Designing a nanobody against an Anaerotignum recombinase family protein

The target is a recombinase family protein from Anaerotignum, possibly just one domain of it. The site is a mostly helical surface with an alanine-rich patch, a short loop and charged residues around it. The binder is a nanobody (VHH), numbered sequentially along its chain rather than by an antibody scheme.

Target sequence: MQRHIPLGYCVAQGKAQIDPENSQVVQAIYQAYDNGASCNAIAKDLTAKGIRTANQKAVWHCCMVGKILENKKYLGDGFYPKMIEEALFQRVQNRRKERAEKLGKSKHPKRA

Starting nanobody: QVQLVESGGGLVQAGGSLRLSCAASGFTYKDARMRWYRQAPGKEREWVAAIDTSSGNTYYADSVKGRFTISRDNAKNTVYLQMNSLKPEDTAVYYCNVSKGVLNIDSDLYWGQGTQVTVSA

In silico complex, binder last:
């Protein structure tokens, strides 16, 4: 059970609850990405601030940030309380799509 | 201790321009992000623009893209917000803030007192 719990939640008595400290971290990750920061920049800052991953590791990688940014559980469901507003979540997905298109579909003549 | 002082607000006609300044003191972070927020009466504070102090990369909310430009002068430790084609909907108190790194986490977050911008029809 615990190894699948997203950052910002804890499970007590069979119920998911918001972890106040780590939920602020999740909020900050979403807001920073929405405000233009890359996954790599966010991971670097998390590491520099000494914030631990959900698995208690000290070093963040951009793929870990990406997994947080895509996780629909933060919208809330029958088990997880809502943590991220739907409008913010959707803006983040739109920005992720835009960035993936720029990186993967760039029309730079000198790419090859 | 970090202090942020906003200036440049005022009353302007719709279609006009203003340039806001945010002067920072006590600020020693190399990799900081400076931001403009605004708050209209009865509304929640909303993000407007951001700039990374080291790279100079800029970012904008959709509502202001193409009209507002954020810039910096690292020698003066000052960030600017050039606001063009102003609309009555831009009326708000404008706040500058800064964080160490890209995350907006309370322990590394500083706010200015704000400057009023009023756009008349």
């Amino acid at each position: 059970m615990q190894r699948h719990i997203p950052l910002g939640y804890c499970v007590a008595q069979g119920k998911a609850q918001i972890d106040p400290e780590n939920s602020q971290v999740v909020q900050a990750i979403y807001q920073a990405y929405d405000n233009g920061a890359s996954c790599n920049a966010i991971a670097k800052d998390l590491t520099a601030k000494g914030i631990r991953t959900a698995n208690q590791k000290a070093v963040w990688h951009c793929c870990m940030v990406g997994k947080i940014l895509e996780n629909k559980k933060y919208l809330g469901d029958g088990f997880y309380p809502k943590m991220i507003e739907e409008a913010l979540f959707q803006r983040v997905q739109n920005r992720r799509k835009e960035r993936a298109e720029k990186l993967g579909k760039s029309k730079h003549p000198k790419r090859a | 201790q970090v202090q942020l002082v906003e200036s440049g607000g005022g009353l302007v006609q719709a279609g006009g321009s203003l340039r806001l300044s945010c002067a920072a003191s006590g600020f020693t972070y190399k990799d900081a992000r400076m931001r403009w927020y605004r708050q209209a009466p009865g509304k929640e504070r909303e993000w407007v623009a951001a700039i990374d102090t080291s790279s100079g990369n800029t970012y904008y909310a959709d509502s202001v893209k193409g009209r507002f430009t954020i810039s910096r002068d690292n020698a003066k430790n000052t960030v600017y917000l050039q606001m063009n084609s102003l609309k009555p909907e831009d009326t708000a108190v404008y706040y500058c803030n800064v964080s160490k790194g890209v995350l907006n986490i309370d322990s590394d977050l500083y706010w200015g007192q704000g400057t009023q911008v009023t756009v008349s029809a």

All structures and binding effects here are computed, and it would take experiments to confirm them. Each mutant is made from the working design, the best one so far, and compared with it. Swaps always refer to nanobody residues.

1. R33->W replaces a CDR1 arginine whose contacts are unknown, since the starting nanobody cannot be placed reliably on the target. The swap is computed to be favorable and enters the working design. W33 lies against target N35 and A37. A broad, rigid ring probably covers these small residues better than a flexible, charged side chain does.

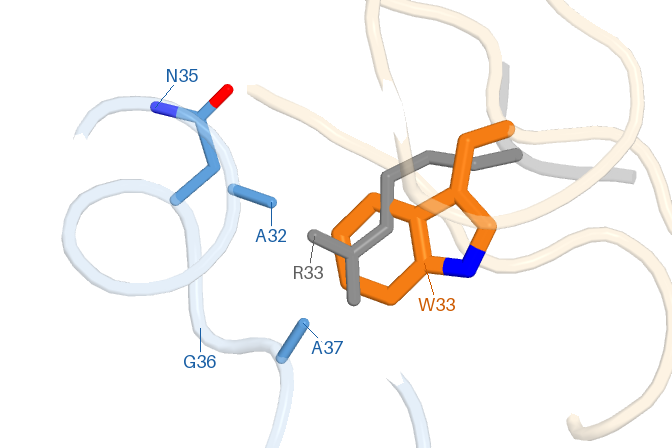
R33->W near target A32, N35, G36 and A37, with the old side chain in gray, the new one in orange and target residues in blue. These views use one predicted model apiece and draw its polar contacts as dashes; the text counts only contacts that most of the models share.

2. W33->I puts a branched aliphatic residue in place of the ring resting on target N35 and A37. Predicted affinity decreases, so W33 stays. The mutant has no dependable binding pose, which suggests that hydrophobicity alone is not enough here and that the ring's size or flatness matters.

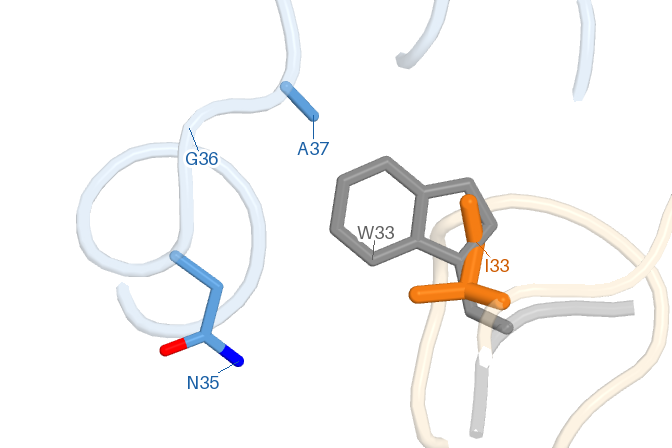
W33->I beside target N35, G36 and A37.

3. G101->L + N104->I adds hydrophobic side chains to CDR3, where G101 grazes target D45 and K49, and N104 grazes target A28 and Q31. The pair is computed to be strongly unfavorable and is dropped. The nanobody no longer docks convincingly, and this mutant cannot show which swap is responsible.

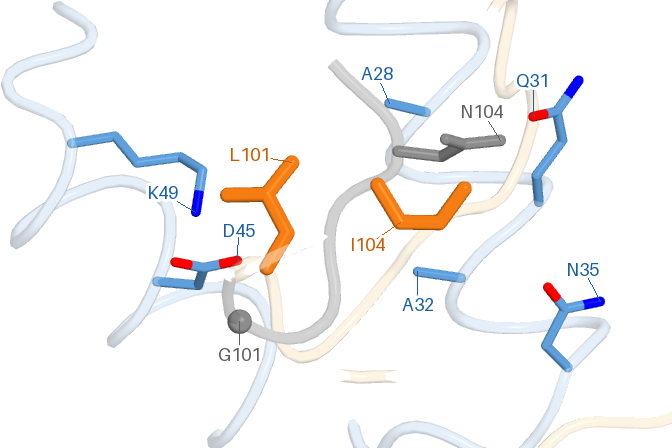
G101->L + N104->I laid onto the earlier design's pose, with target A28, Q31, D45 and K49.

4. G101->S adds a small polar side chain at the glycine that lightly contacts target D45 and K49. Predicted affinity decreases sharply, and G101 is retained. Even this modest addition leaves the pose uncertain. The loop may need a backbone shape that glycine adopts easily, or there may be no room for a side chain. Either could also account for the previous mutant.

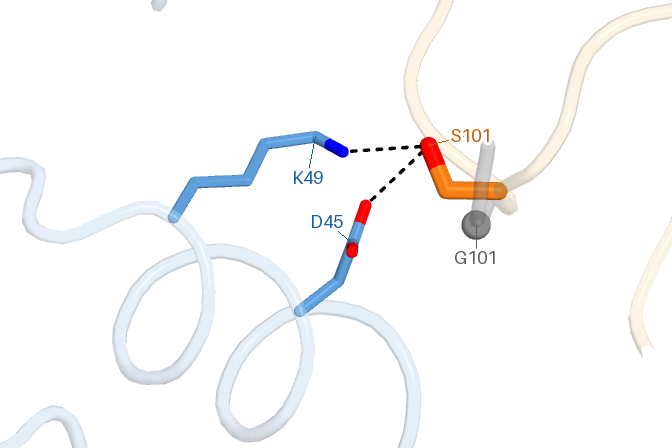
G101->S next to target D45 and K49.

5. V102->P changes a CDR3 valine that sits against target A37, A41, I42 and D45 and hydrogen-bonds to D45 through its backbone. Predicted affinity increases, and the working design now carries W33 and P102. Proline covers the same residues without that hydrogen bond, while the nanobody's W33 gains contact with target G36. A plausible reason is that proline stiffens the loop in a shape that fits, outweighing the lost bond.

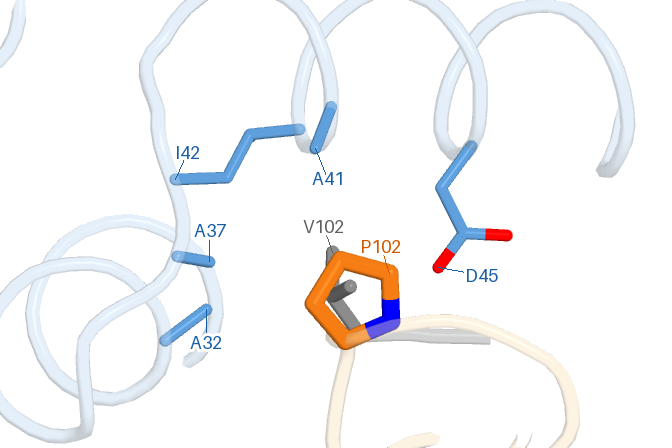
V102->P among target A37, A41, I42 and D45.

6. G101->L + L103->S alters two CDR3 positions. G101 only brushes target D45, whereas L103 nestles among target A28, I29, D45, L46 and K49 and makes a backbone hydrogen bond to D45. The result is a large decrease in predicted affinity, and neither swap is kept. No reliable pose remains. Serine would leave a largely hydrophobic hollow unfilled, but losing G101 could be enough by itself.

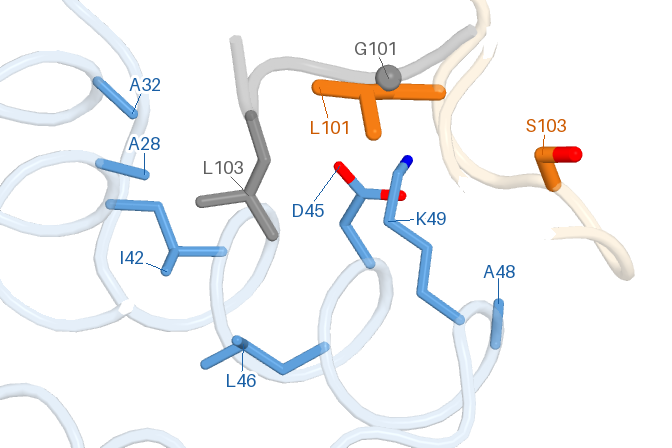
G101->L + L103->S laid onto the earlier design's pose, with target A28, I42, D45, L46 and K49.

7. W33->L + I105->Y exchanges the CDR1 ring on target G36 and A37 for an aliphatic residue, and the CDR3 isoleucine on target A28 and K49 for an aromatic one. This is computed to be very unfavorable, leaving the working design unchanged. The mutant cannot be positioned with confidence. Leucine may fall short at 33 as isoleucine does, and the tyrosine's share is unknown.

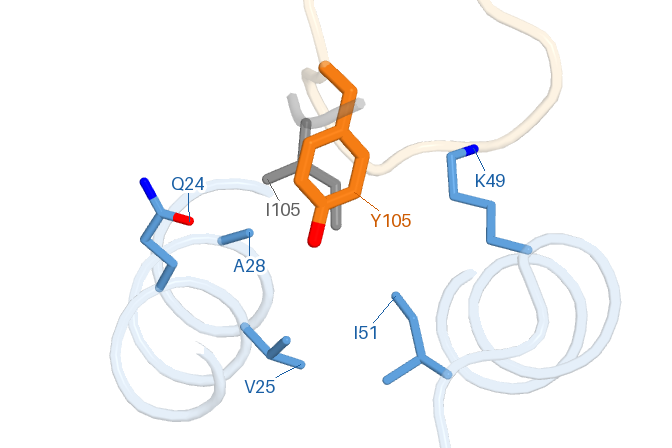
The I105->Y swap of this mutant, with target Q24, V25, A28, K49 and I51.

8. W33->Y puts a smaller aromatic residue where tryptophan covers target G36 and A37. Predicted affinity decreases, and tryptophan is kept. Y33 makes only glancing contact with target N35, G36 and A37. Unlike the isoleucine mutant, this one retains a pose, so an aromatic ring seems to help, with tryptophan's larger face covering the loop more fully.

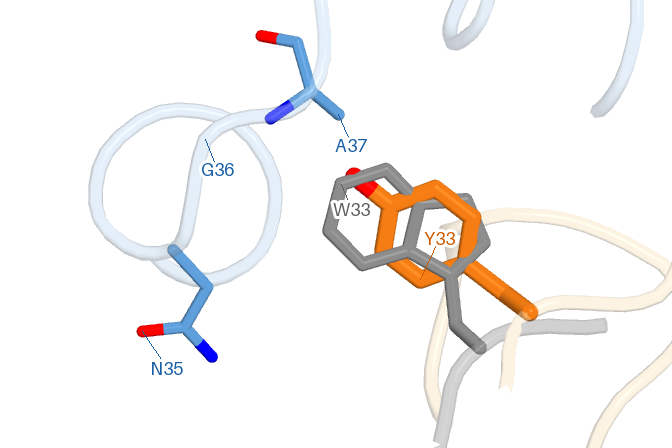
W33->Y over target N35, G36 and A37.

9. Y59->R + I105->L changes a CDR2 tyrosine touching target G36 and the isoleucine touching target A28 and K49. Together they are computed to be strongly unfavorable, and the mutant is set aside. L105 keeps the isoleucine's contacts, and the nanobody's framework W47 picks up target D34. R59 meets target N35 and G36 but brings its positive charge close to target R95. Repulsion and loss of the ring are plausible causes, though the two swaps are not separated.

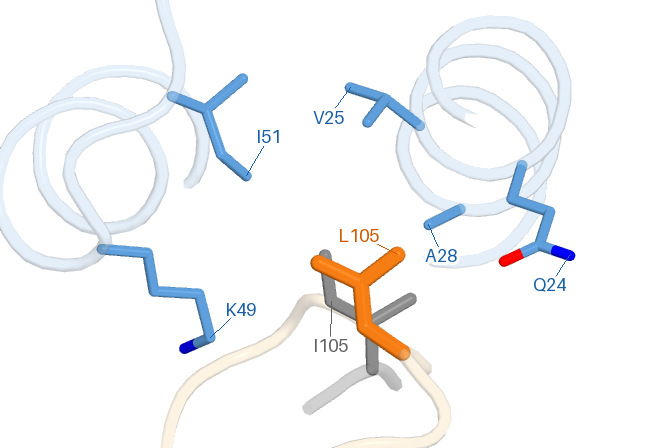
The I105->L swap of this mutant, with target Q24, V25, A28, K49 and I51.

10. W33->E + P102->V replaces the tryptophan on target G36 and A37 with an acid and restores valine where proline meets target A37, A41, I42 and D45. Predicted affinity decreases greatly, so both swaps are discarded. There is no trustworthy pose. The mutant gives up both earlier gains, and a charged glutamate is probably a poor cover for glycine and alanine.

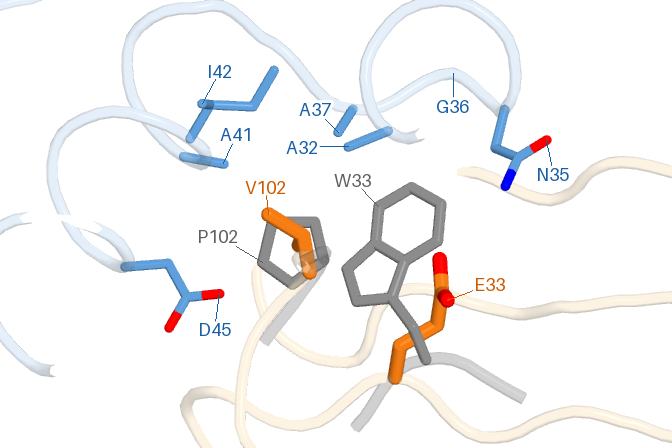
W33->E + P102->V with target N35, G36, A37, A41, I42 and D45.

11. I105->S shrinks the side chain lying against target A28 and K49 and makes it polar. The swap is computed to be unfavorable and is not adopted. S105 only skims target K49 and no longer reaches A28, and the nanobody's L103 also loses its contact with K49. The position likely needs enough nonpolar bulk to span the alanine and the hydrocarbon stem of the lysine.

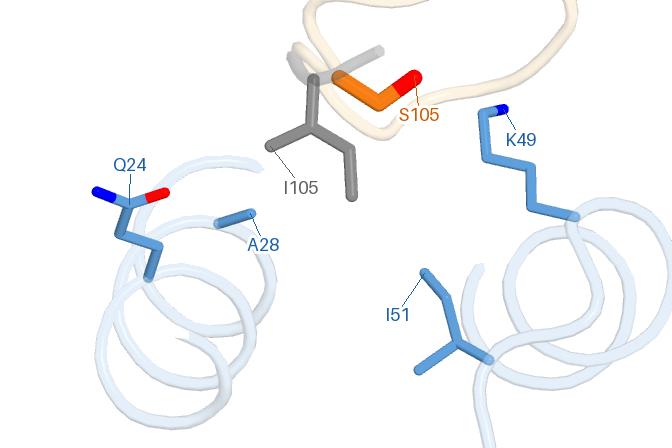
I105->S near target Q24, A28, K49 and I51.

12. Y59->D + K100->P changes the tyrosine on target G36 and a CDR3 lysine whose backbone hydrogen-bonds to target K49. Predicted affinity decreases steeply, and the working design stands. The complex can no longer be modelled with confidence. Aspartate removes the ring, and proline could distort the backbone that makes the bond, so either might be the cause.

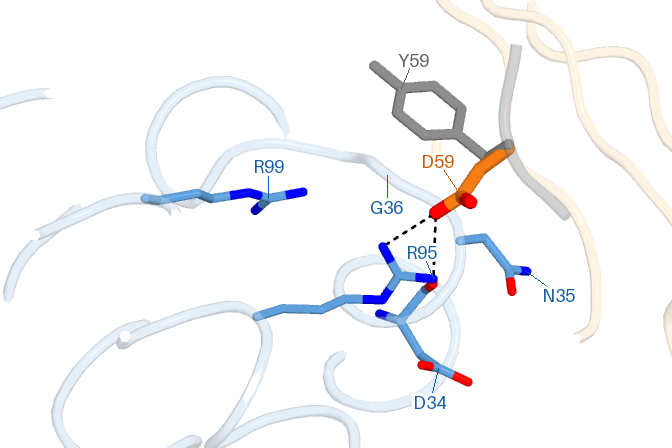
The Y59->D swap of this mutant, with target D34, N35, G36, R95 and R99.

13. N104->P + I105->L changes neighbors in CDR3: N104 just reaches target Q31, and I105 rests on target A28 and K49. The pair is computed to be strongly favorable, and both join W33 and P102 in the working design. P104 settles onto target A28 and A32, while L105 keeps the isoleucine's partners. Elsewhere, nanobody R35 gains a hydrogen bond to target N35, and nanobody W47 meets target D34. P102 loses contact with target I42, and L103 with target K49. Proline may both brace the loop and supply a nonpolar surface for the alanines, but neither swap is tested alone, so the credit belongs to the pair.

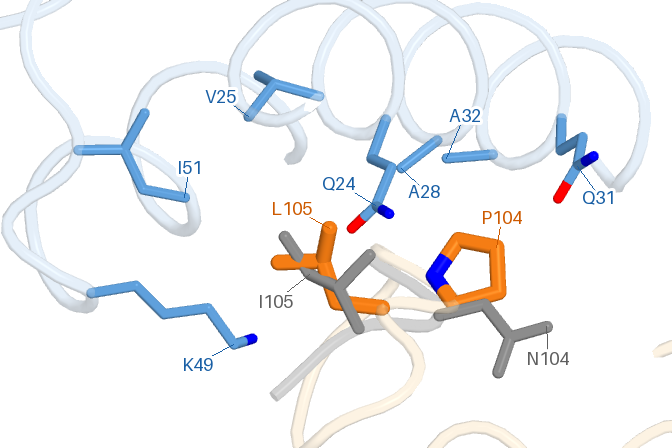
N104->P + I105->L with target A28, Q31, A32 and K49.

14. L103->F + L105->V enlarges one leucine and shortens the other. L103 sits among target A28, I29, D45 and L46, with its backbone bonded to D45, and L105 lies on target A28 and K49. A large decrease in predicted affinity follows, and both leucines stay. The pose becomes unreliable. Phenylalanine may overfill the hollow, or valine may lack the reach; the mutant does not distinguish these.

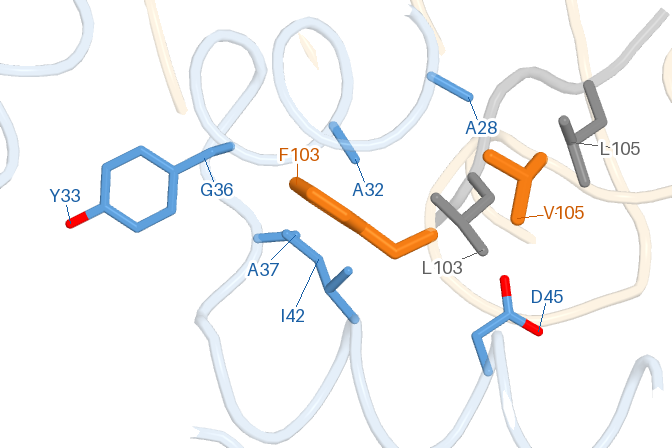
L103->F + L105->V laid onto the earlier design's pose, with target A28, A32, I42 and D45.

15. Y59->L replaces the CDR2 ring, which now contacts target N35 and G36. This swap is computed to be very unfavorable, so Y59 remains. L59 touches target N35 and R95 but not G36. Nanobody A50 gains contact with target N35, while nanobody W47 loses target D34. Leucine has no charge, so the common problem in the swaps at 59 may be the loss of a flat ring against the target's glycine.

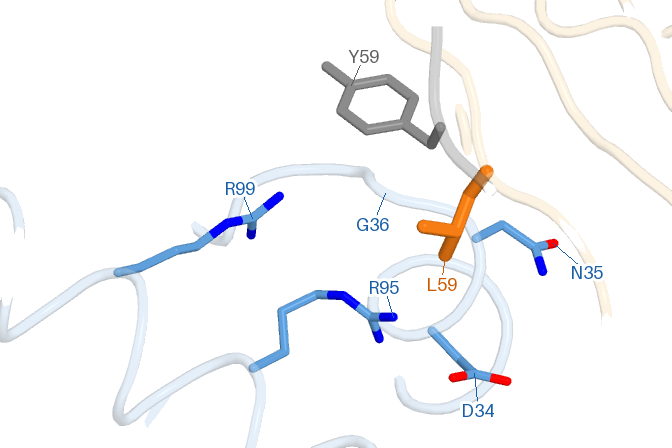
Y59->L near target D34, N35, G36, R95 and R99.

16. P102->R + L103->I changes the proline on target A37, A41 and D45 and the leucine that contacts target A28, I29, D45 and L46 and bonds to D45 through its backbone. Predicted affinity decreases by a wide margin, and the pair is not carried forward. No credible pose is found. Arginine might have paired with target D45, but it is bulky for the alanine patch and lacks proline's rigidity. Isoleucine's different branching could also spoil the fit.

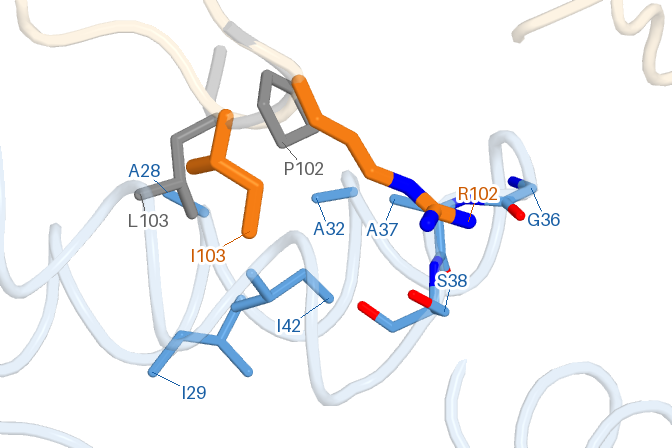
P102->R + L103->I laid onto the earlier design's pose, with target A28, I29, A32, A37 and I42.

The best design overall is mutant 13, which carries R33->W + V102->P + N104->P + I105->L. Its predicted affinity is far higher than that of the start, and its modelled interface is confident.

Final nanobody: QVQLVESGGGLVQAGGSLRLSCAASGFTYKDAWMRWYRQAPGKEREWVAAIDTSSGNTYYADSVKGRFTISRDNAKNTVYLQMNSLKPEDTAVYYCNVSKGPLPLDSDLYWGQGTQVTVSA

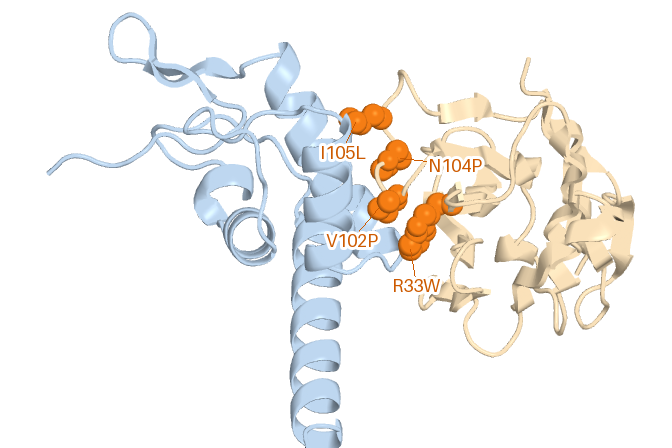
The whole final complex, with the target in pale blue, the nanobody in pale orange and side chains that differ from the start as orange spheres.

The predictions favor a binder that lays aromatic rings over the target's N35 to A37 stretch and compact nonpolar residues across its helices. On the nanobody, that means tryptophan at 33 against target G36 and A37, and tyrosine at 59 against target N35 and G36. In CDR3 they favor glycine at 101, proline at 102 over target A37, A41 and D45, and leucine at 103 among target A28, I29 and L46, although 103 is only varied alongside other swaps. Proline at 104 and leucine at 105 are favored as a pair, covering target A28, A32 and K49.

Other modelled contacts support this core, though none is tested alone. The nanobody's K100 and L103 backbones hydrogen-bond to target K49 and D45 respectively, its D108 forms a salt bridge with target K49, its R35 bonds to target N35, and its W47 rests on target D34 and N35.

The predictions argue against smaller or nonaromatic residues at 33, removing the ring at 59, adding even a small side chain at 101, and a small polar residue at 105. With less certainty, they also disfavor reshaping the side chain at 103 or placing a positive charge near target R95.